The starting design was a nanobody that sat with all three of its binding loops, CDR1, CDR2 and CDR3, against a SnoaL-like domain-containing protein from Actinomycetes. Every structure and binding effect described here was computed, and none was measured in a lab.

Target sequence: MTTLEQRLQRLEDLEAIRALDAKYCRVLDDGEWAALVDLFTSDGEFIGLSRARGHEELLAFFSGLAEGGLTAFWHHVTNLEIDLDGDTASVRSFLWQPCVLHGVPHVAAGRYRDTVTRAGGRWRYRTKQVLFHYFAPLSEGWGDGVFTLDAARATHPRHQ

Starting nanobody: EVQLVESGGGLVKPGGSLRLSCAASGFILYSSVMAWFRQAPGKEREFVSAIDMFNKTEYADSVKGRFTISRDNAKNSLYLQMNSLRAEDTAVYYCAAKRVPGVRVSPENVDVWGQGTLVTVSS

The two are predicted to dock like this:
């Protein structure tokens, strides 16, 4: 049986987690590295283009992106699915990210698979993982075979 | 028409040096994780070195300090400078591309393989 207080807390938590994702995108795209790192727990981990764990490694990774050639990006995160369990949650979402790499327009698409936790009234990332489906210059487009239903169905000869 | 073509293999004495090249066509090399793998006779293909689209490099412990991976974006080419070569470095060396960025390249997630170039280290 769920009390009114438990139902309200659940709604507030869901909204706070959505706000966490929105803030992540804003501070990342604006290069506010200290604010970005503060969105992670002290042992928080980013898994994607590189793997970084804890605030020192996270700060070094994100603040070094421009030197590595990634000088602009715009993270568009949509289709959030939040599986809330008390003071932890799993969050799945989609990523669409135009960006500039080595002075060349690129497009990336992928998925996030995150875990978040609430402590001291704040939700933070414990793990943020990005799984890219593709990352390519805008001029190349998607190319054949980068992400297709046929690749997923190759072992299932249903149609004759 | 995505293709990787290696060159620069050959016979070299222990302690010597070789520079391997890999030319990419049909895709832009610096948008991919690029890697070198090698396969010695009777062994499985093993990781040698990688460079990602952000110039971060990785090396197998057995080659660290002796091999240097690099790329030339203008020539769309990948290189492996191999110094202080040992008999154990004898293998077919493969250029590889993982066209989607991720944490680690492995033989299972490589999208494009070259045909390989033979390096023989022998007295």
């Amino acid at each position: 049986m769920t009390t009114l207080e438990q139902r309200l807390q659940r709604l507030e938590d869901l909204e706070a987690i959505r706000a966490l994702d929105a803030k992540y995108c804003r501070v990342l795209d604006d290069g506010e590295w200290a604010a970005l790192v503060d969105l992670f727990t002290s042992d928080g981990e980013f898994i994607g283009l590189s793997r970084a764990r804890g605030h020192e490694e996270l700060l070094a990774f994100f603040s070094g992106l421009a030197e590595g050639g990634l000088t602009a990006f715009w993270h568009h995160v949509t289709n959030l699915e939040i599986d809330l369990d008390g003071d932890t949650a799993s969050v799945r979402s989609f990523l669409w990210q135009p960006c500039v790499l080595h002075g060349v327009p690129h497009v990336a698409a992928g998925r996030y698979r995150d875990t978040v936790t609430r402590a001291g009234g704040r939700w933070r990332y414990r793990t943020k993982q990005v799984l890219f489906h593709y990352f390519a210059p805008l001029s190349e487009g998607w190319g054949d075979g980068v992400f297709t239903l046929d690749a997923a169905r190759a072992t299932h000869p249903r149609h004759q | 028409e995505v293709q990787l073509v290696e060159s620069g293999g050959g016979l070299v004495k222990p302690g010597g040096s070789l520079r391997l090249s890999c030319a990419a066509s049909g895709f832009i090399l610096y948008s991919s994780v690029m890697a070198w793998f090698r396969q010695a006779p009777g062994k499985e293909r093993e990781f040698v070195s990688a460079i990602d689209m952000f110039n971060k490099t990785e090396y197998a412990d057995s080659v660290k300090g002796r091999f240097t991976i690099s790329r030339d974006n203008a020539k769309n080419s990948l290189y492996l400078q191999m110094n202080s070569l040992r008999a154990e470095d004898t293998a077919v060396y493969y250029c590889a591309a993982k066209r989607v960025p991720g944490v680690r390249v492995s033989p299972e997630n490589v999208d494009v393989w070259g045909q390989g170039t033979l390096v023989t280290v022998s007295s």

Residues are numbered sequentially along each chain, not by an antibody scheme. In CDR1, I28 lay against target P137 and E140, Y30 rested on target H102, and S31 hydrogen-bonded to target H106. In CDR2, M53 and F54 met a leucine-rich patch of the target, while framework residue R71 hydrogen-bonded to target H102. In CDR3, R99 formed a salt bridge with target E140, and V100 and P101 covered the surface around target F132.

Trial 1 made the substitution M53H in CDR2, and predicted affinity fell. The methionine had rested on target L101, with a backbone hydrogen bond to target H102. The histidine variant had no reliable placement, so its contacts could not be read, but a polar ring was plausibly a poor partner for the leucine. The starting sequence remained the working design.

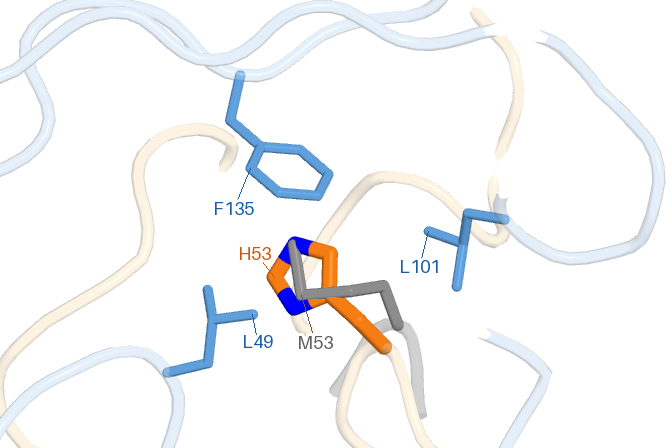
M53H near target L49, L101 and F135, with the old side chain in gray, the new one in orange and target residues in blue. Throughout, dashed lines are the polar contacts of just the one model drawn; the text counts only contacts that most of the models share.

Trial 2 combined Y30G in CDR1 with V103L in CDR3, and the variant was predicted to bind about as well as before. Without its ring, position 30 only grazed target L101 and H102, while position 103 traded a faint contact with target G48 for one with L49. Elsewhere, binder N73 gained packing and a hydrogen bond with target H102, binder F54 exchanged target G68 for F135, and binder V100 lost target F132. The gains and losses may have balanced out. Neither substitution was kept.

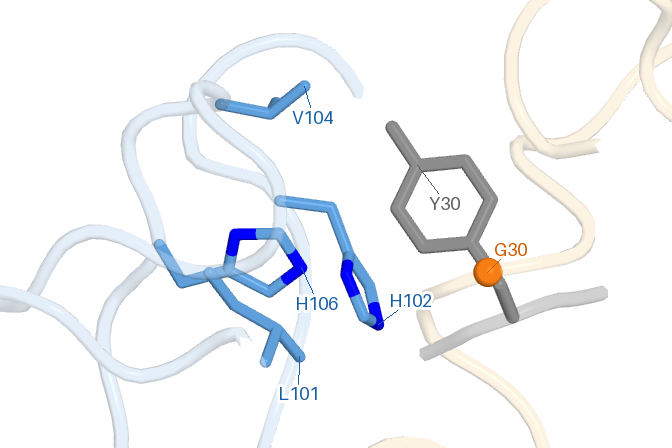
Y30G beside target L101, H102, V104 and H106.

Trial 3 introduced F54R in CDR2, which made the nanobody less likely to bind, by the model. Phenylalanine had nestled against target L49, G68, L70 and L101, and with arginine the model found no convincing arrangement. Burying a charge among leucines is costly, which probably explained the drop. F54 stayed.

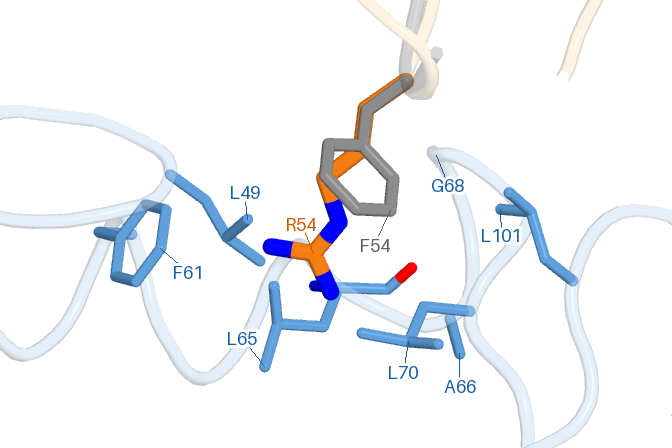
F54R laid onto the earlier design's pose, among target L49, F61, L65, G68, L70 and L101.

With P101L in CDR3, trial 4 was predicted to bind worse. The proline had fitted against target L49, F132 and F135, whereas the variant's position on the target was uncertain. Leucine is also hydrophobic, so proline's compact shape or its restraint on the loop may have been what mattered. The substitution was dropped.

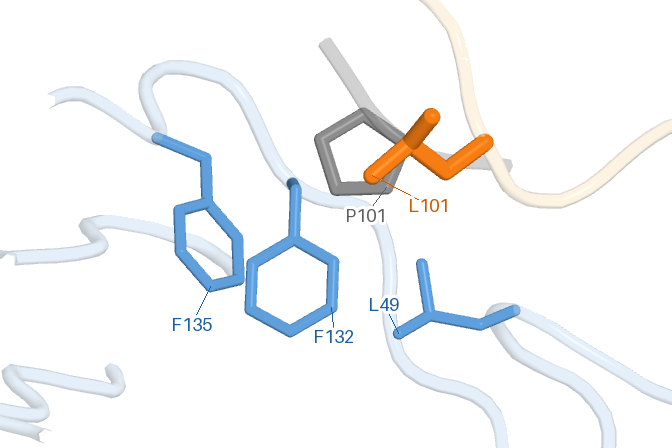
P101L with target L49, F132 and F135.

Trial 5 tested V103Y in CDR3, and predicted affinity held about level. Valine had only brushed target G48. Tyrosine lay against target S50 and R51, and its backbone hydrogen-bonded to that of G48. These added contacts brought no clear benefit, for reasons the structure did not reveal, and the working design kept valine.

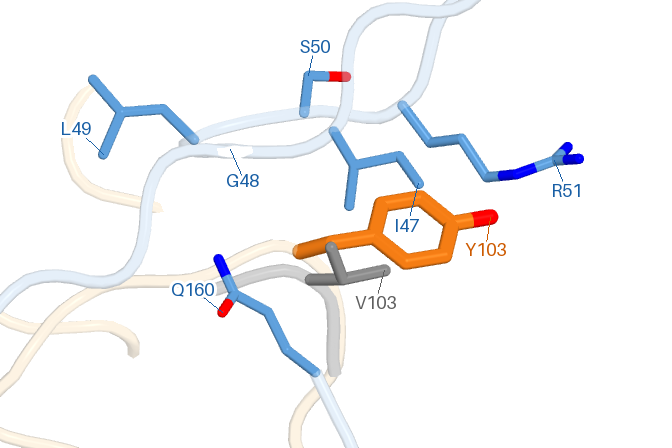
V103Y alongside target I47, G48, L49, S50 and R51.

Trial 6 made M53I in CDR2, and predicted affinity rose. Isoleucine preserved methionine's contact with target L101 and the backbone hydrogen bond to H102, and it also reached target L49 and F135. Next door, binder F54 lost target L101 and gained L65, while binder R71 lost its hydrogen bond to target H102. A branched, nonpolar side chain seemed to fill this hydrophobic spot better than flexible methionine or polar histidine. The M53I variant became the working design.

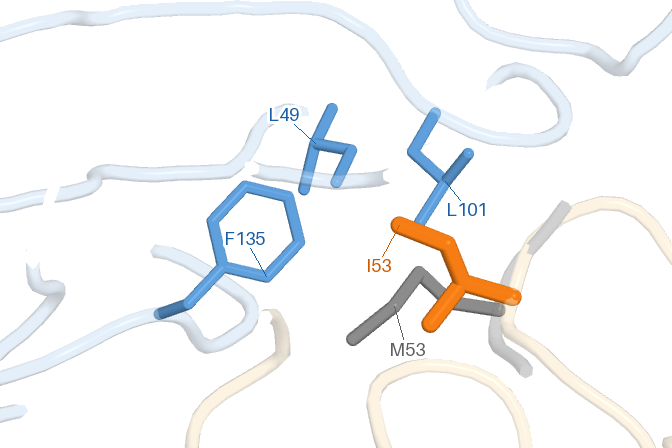
M53I among target L49, L101 and F135.

In trial 7, the CDR3 substitution P101N left the nanobody less likely to bind, by the model. In the working design, proline touched target L49 and F135; with asparagine, no dependable complex emerged. A polar and a nonpolar replacement had now both fared worse, suggesting that the proline ring itself suited this position. Proline was retained.

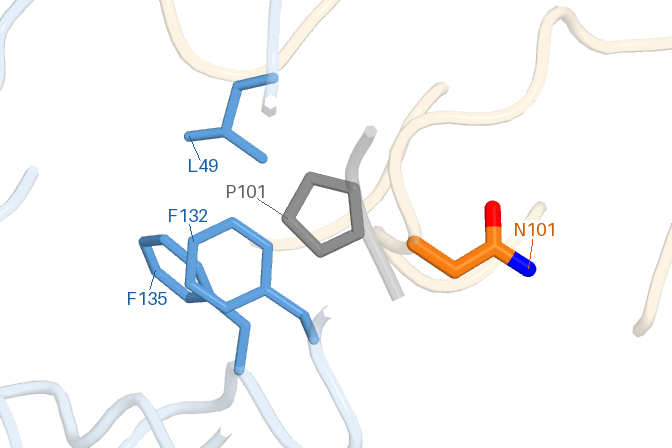
P101N near target L49, F132 and F135.

Trial 8 paired F54A in CDR2 with R99E in CDR3, and predicted affinity fell sharply. F54 had been in contact with target L49, F61, L65, G68 and L70, and R99 had made the salt bridge to target E140. The variant could not be placed with confidence. Alanine removed most of a hydrophobic side chain, and glutamate put a negative charge where a positive one had faced an acid. Either could have done the damage, and both were discarded.

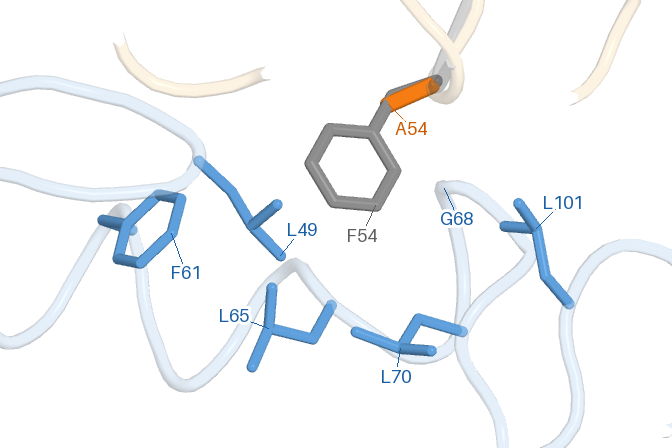
F54A overlaid on the earlier design's pose, with target L49, F61, L65, G68, L70 and L101.

Trial 9 changed CDR2 with F54N alone, and the result was predicted to bind far worse. Where phenylalanine had covered target L49, F61, L65, G68 and L70, asparagine gave no settled binding arrangement. As with arginine, the likely problem was a polar group facing a greasy surface with little to offer it in place of water. The working design was unchanged.

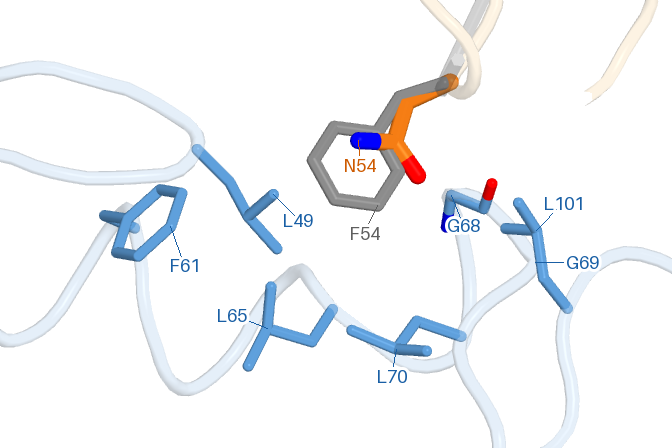
F54N placed on the earlier design's pose, near target L49, F61, L65, G68, L70 and L101.

Trial 10 brought together F27L in CDR1 and V100W in CDR3, and the model rated the variant less likely to bind. F27 had only skimmed target E140, while V100 had sat against target F132 and H133. The new complex was too uncertain to interpret. Tryptophan may have been too bulky for valine's place, though losing F27 could also have altered the shape of CDR1. Neither was carried forward.

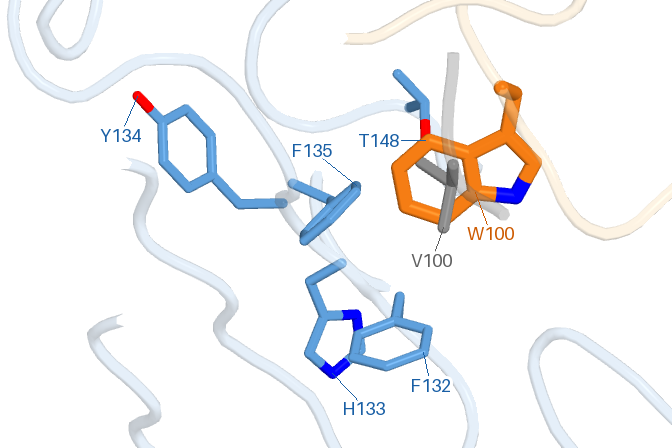
V100W beside target F132, H133, Y134, F135 and T148.

Trial 11 put S31K into CDR1, and predicted affinity fell a long way. Serine had hydrogen-bonded to target H106 and tucked against P137. The lysine variant yielded no trustworthy placement. A long, charged side chain probably could not fit where a small hydroxyl had made a close hydrogen bond, and serine stayed.

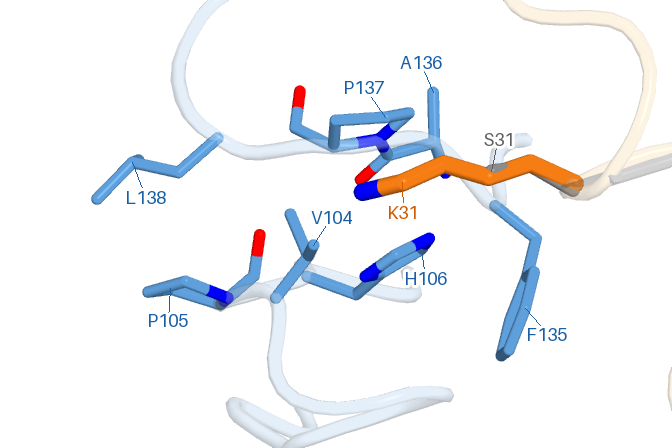
S31K laid onto the earlier design's pose, with target V104, H106, F135 and P137.

D111N in CDR3, the substitution in trial 12, left predicted affinity essentially unchanged. Aspartate had made only glancing contact with target R158, and asparagine made no lasting contact at all. A charge at this fringe of the interface appeared to count for little. The substitution was not adopted.

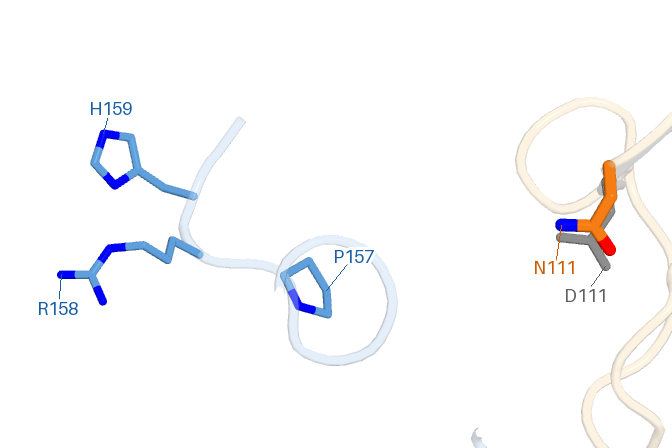
D111N near target P157, R158 and H159.

Trial 13 made F54L in CDR2, and the nanobody was predicted to bind better. Leucine held on to target L49, G68 and L70 but gave up phenylalanine's contacts with F61 and L65. Meanwhile, binder R71 regained its hydrogen bond to target H102. Taken with the earlier variants, this suggested that position 54 needed a sizeable hydrophobic side chain, though not an aromatic one. The smaller leucine may have let the surrounding residues settle more comfortably. F54L joined M53I in the working design.

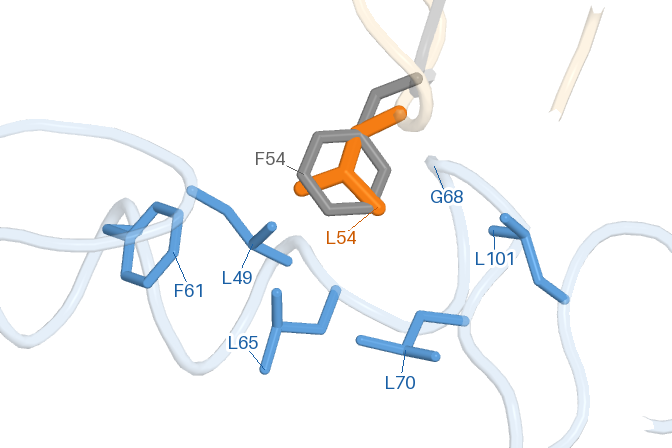
F54L among target L49, F61, L65, G68, L70 and L101.

Trial 14 made two CDR3 substitutions, V100E and R104D, and the variant was more likely to bind, by the model. Valine had touched target F132 and H133; glutamate stayed against F132 and added a hydrogen bond to its backbone. At binder position 104, arginine had found no stable partner, whereas aspartate formed a salt bridge with target R51. Binder V103 also gained a backbone-to-backbone hydrogen bond with target G48. Both acids had found suitable partners, so this trial could not divide the credit. Both entered the working design.

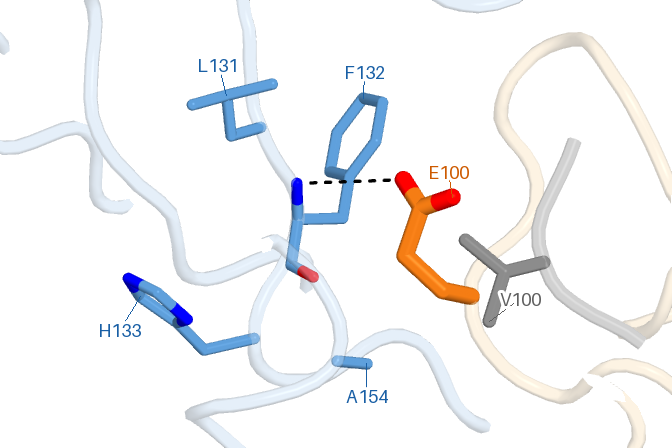
V100E with target L131, F132, H133 and A154.

Trial 15 tested D104A in CDR3, and predicted affinity fell. Alanine made no persistent contact with the target, and the salt bridge to target R51 disappeared, as did the hydrogen bond between binder V103 and target G48. Binder L54 gained packing against target L70, evidently too little to compensate. Because binder E100 was still present, the result suggested that aspartate contributed in its own right, perhaps by holding this stretch of CDR3 against the target. D104 was retained.

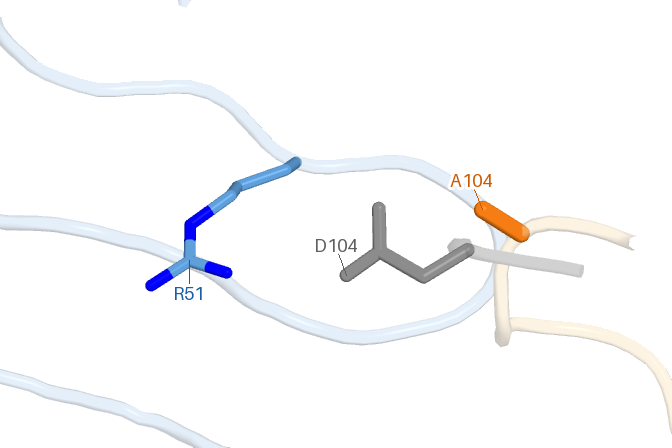
D104A beside target R51.

The best design overall was the one from trial 14, carrying M53I, F54L, V100E and R104D. It was predicted to bind far better than the starting nanobody, and its modelled interface was of moderate confidence.

Final nanobody: EVQLVESGGGLVKPGGSLRLSCAASGFILYSSVMAWFRQAPGKEREFVSAIDILNKTEYADSVKGRFTISRDNAKNSLYLQMNSLRAEDTAVYYCAAKREPGVDVSPENVDVWGQGTLVTVSS

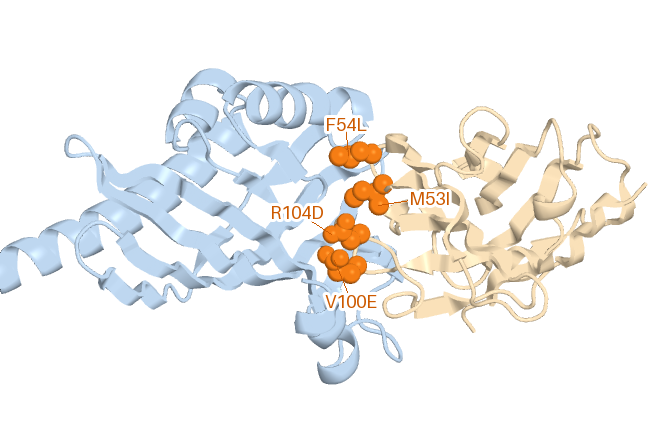
The whole final complex, with the target in pale blue, the nanobody in pale orange and the side chains that differ from the start as orange spheres.

Against this target, the predictions favored a hydrophobic center with well-placed polar contacts around it. At the center, they preferred isoleucine at binder position 53, against target L49, L101 and F135, and leucine at 54, against target L49 and G68. Proline at binder position 101 completed that patch, meeting target L49, F132 and F135. Around it, they favored a small serine at 31 to hydrogen-bond with target H106 and an aspartate at 104 to pair with target R51. The best design also had R99 facing target E140 and E100 reaching the backbone of target F132, although neither position was changed on its own.

The predictions disfavored polar or charged side chains at binder positions 53 and 54, lysine at 31, leucine or asparagine in place of P101, and alanine in place of D104. Alanine at 54, glutamate at 99, leucine at 27 and tryptophan at 100 were suspect, but each appeared only as half of a pair. The substitutions tried at binder positions 30, 103 and 111 made little difference to predicted affinity, even when they added contacts.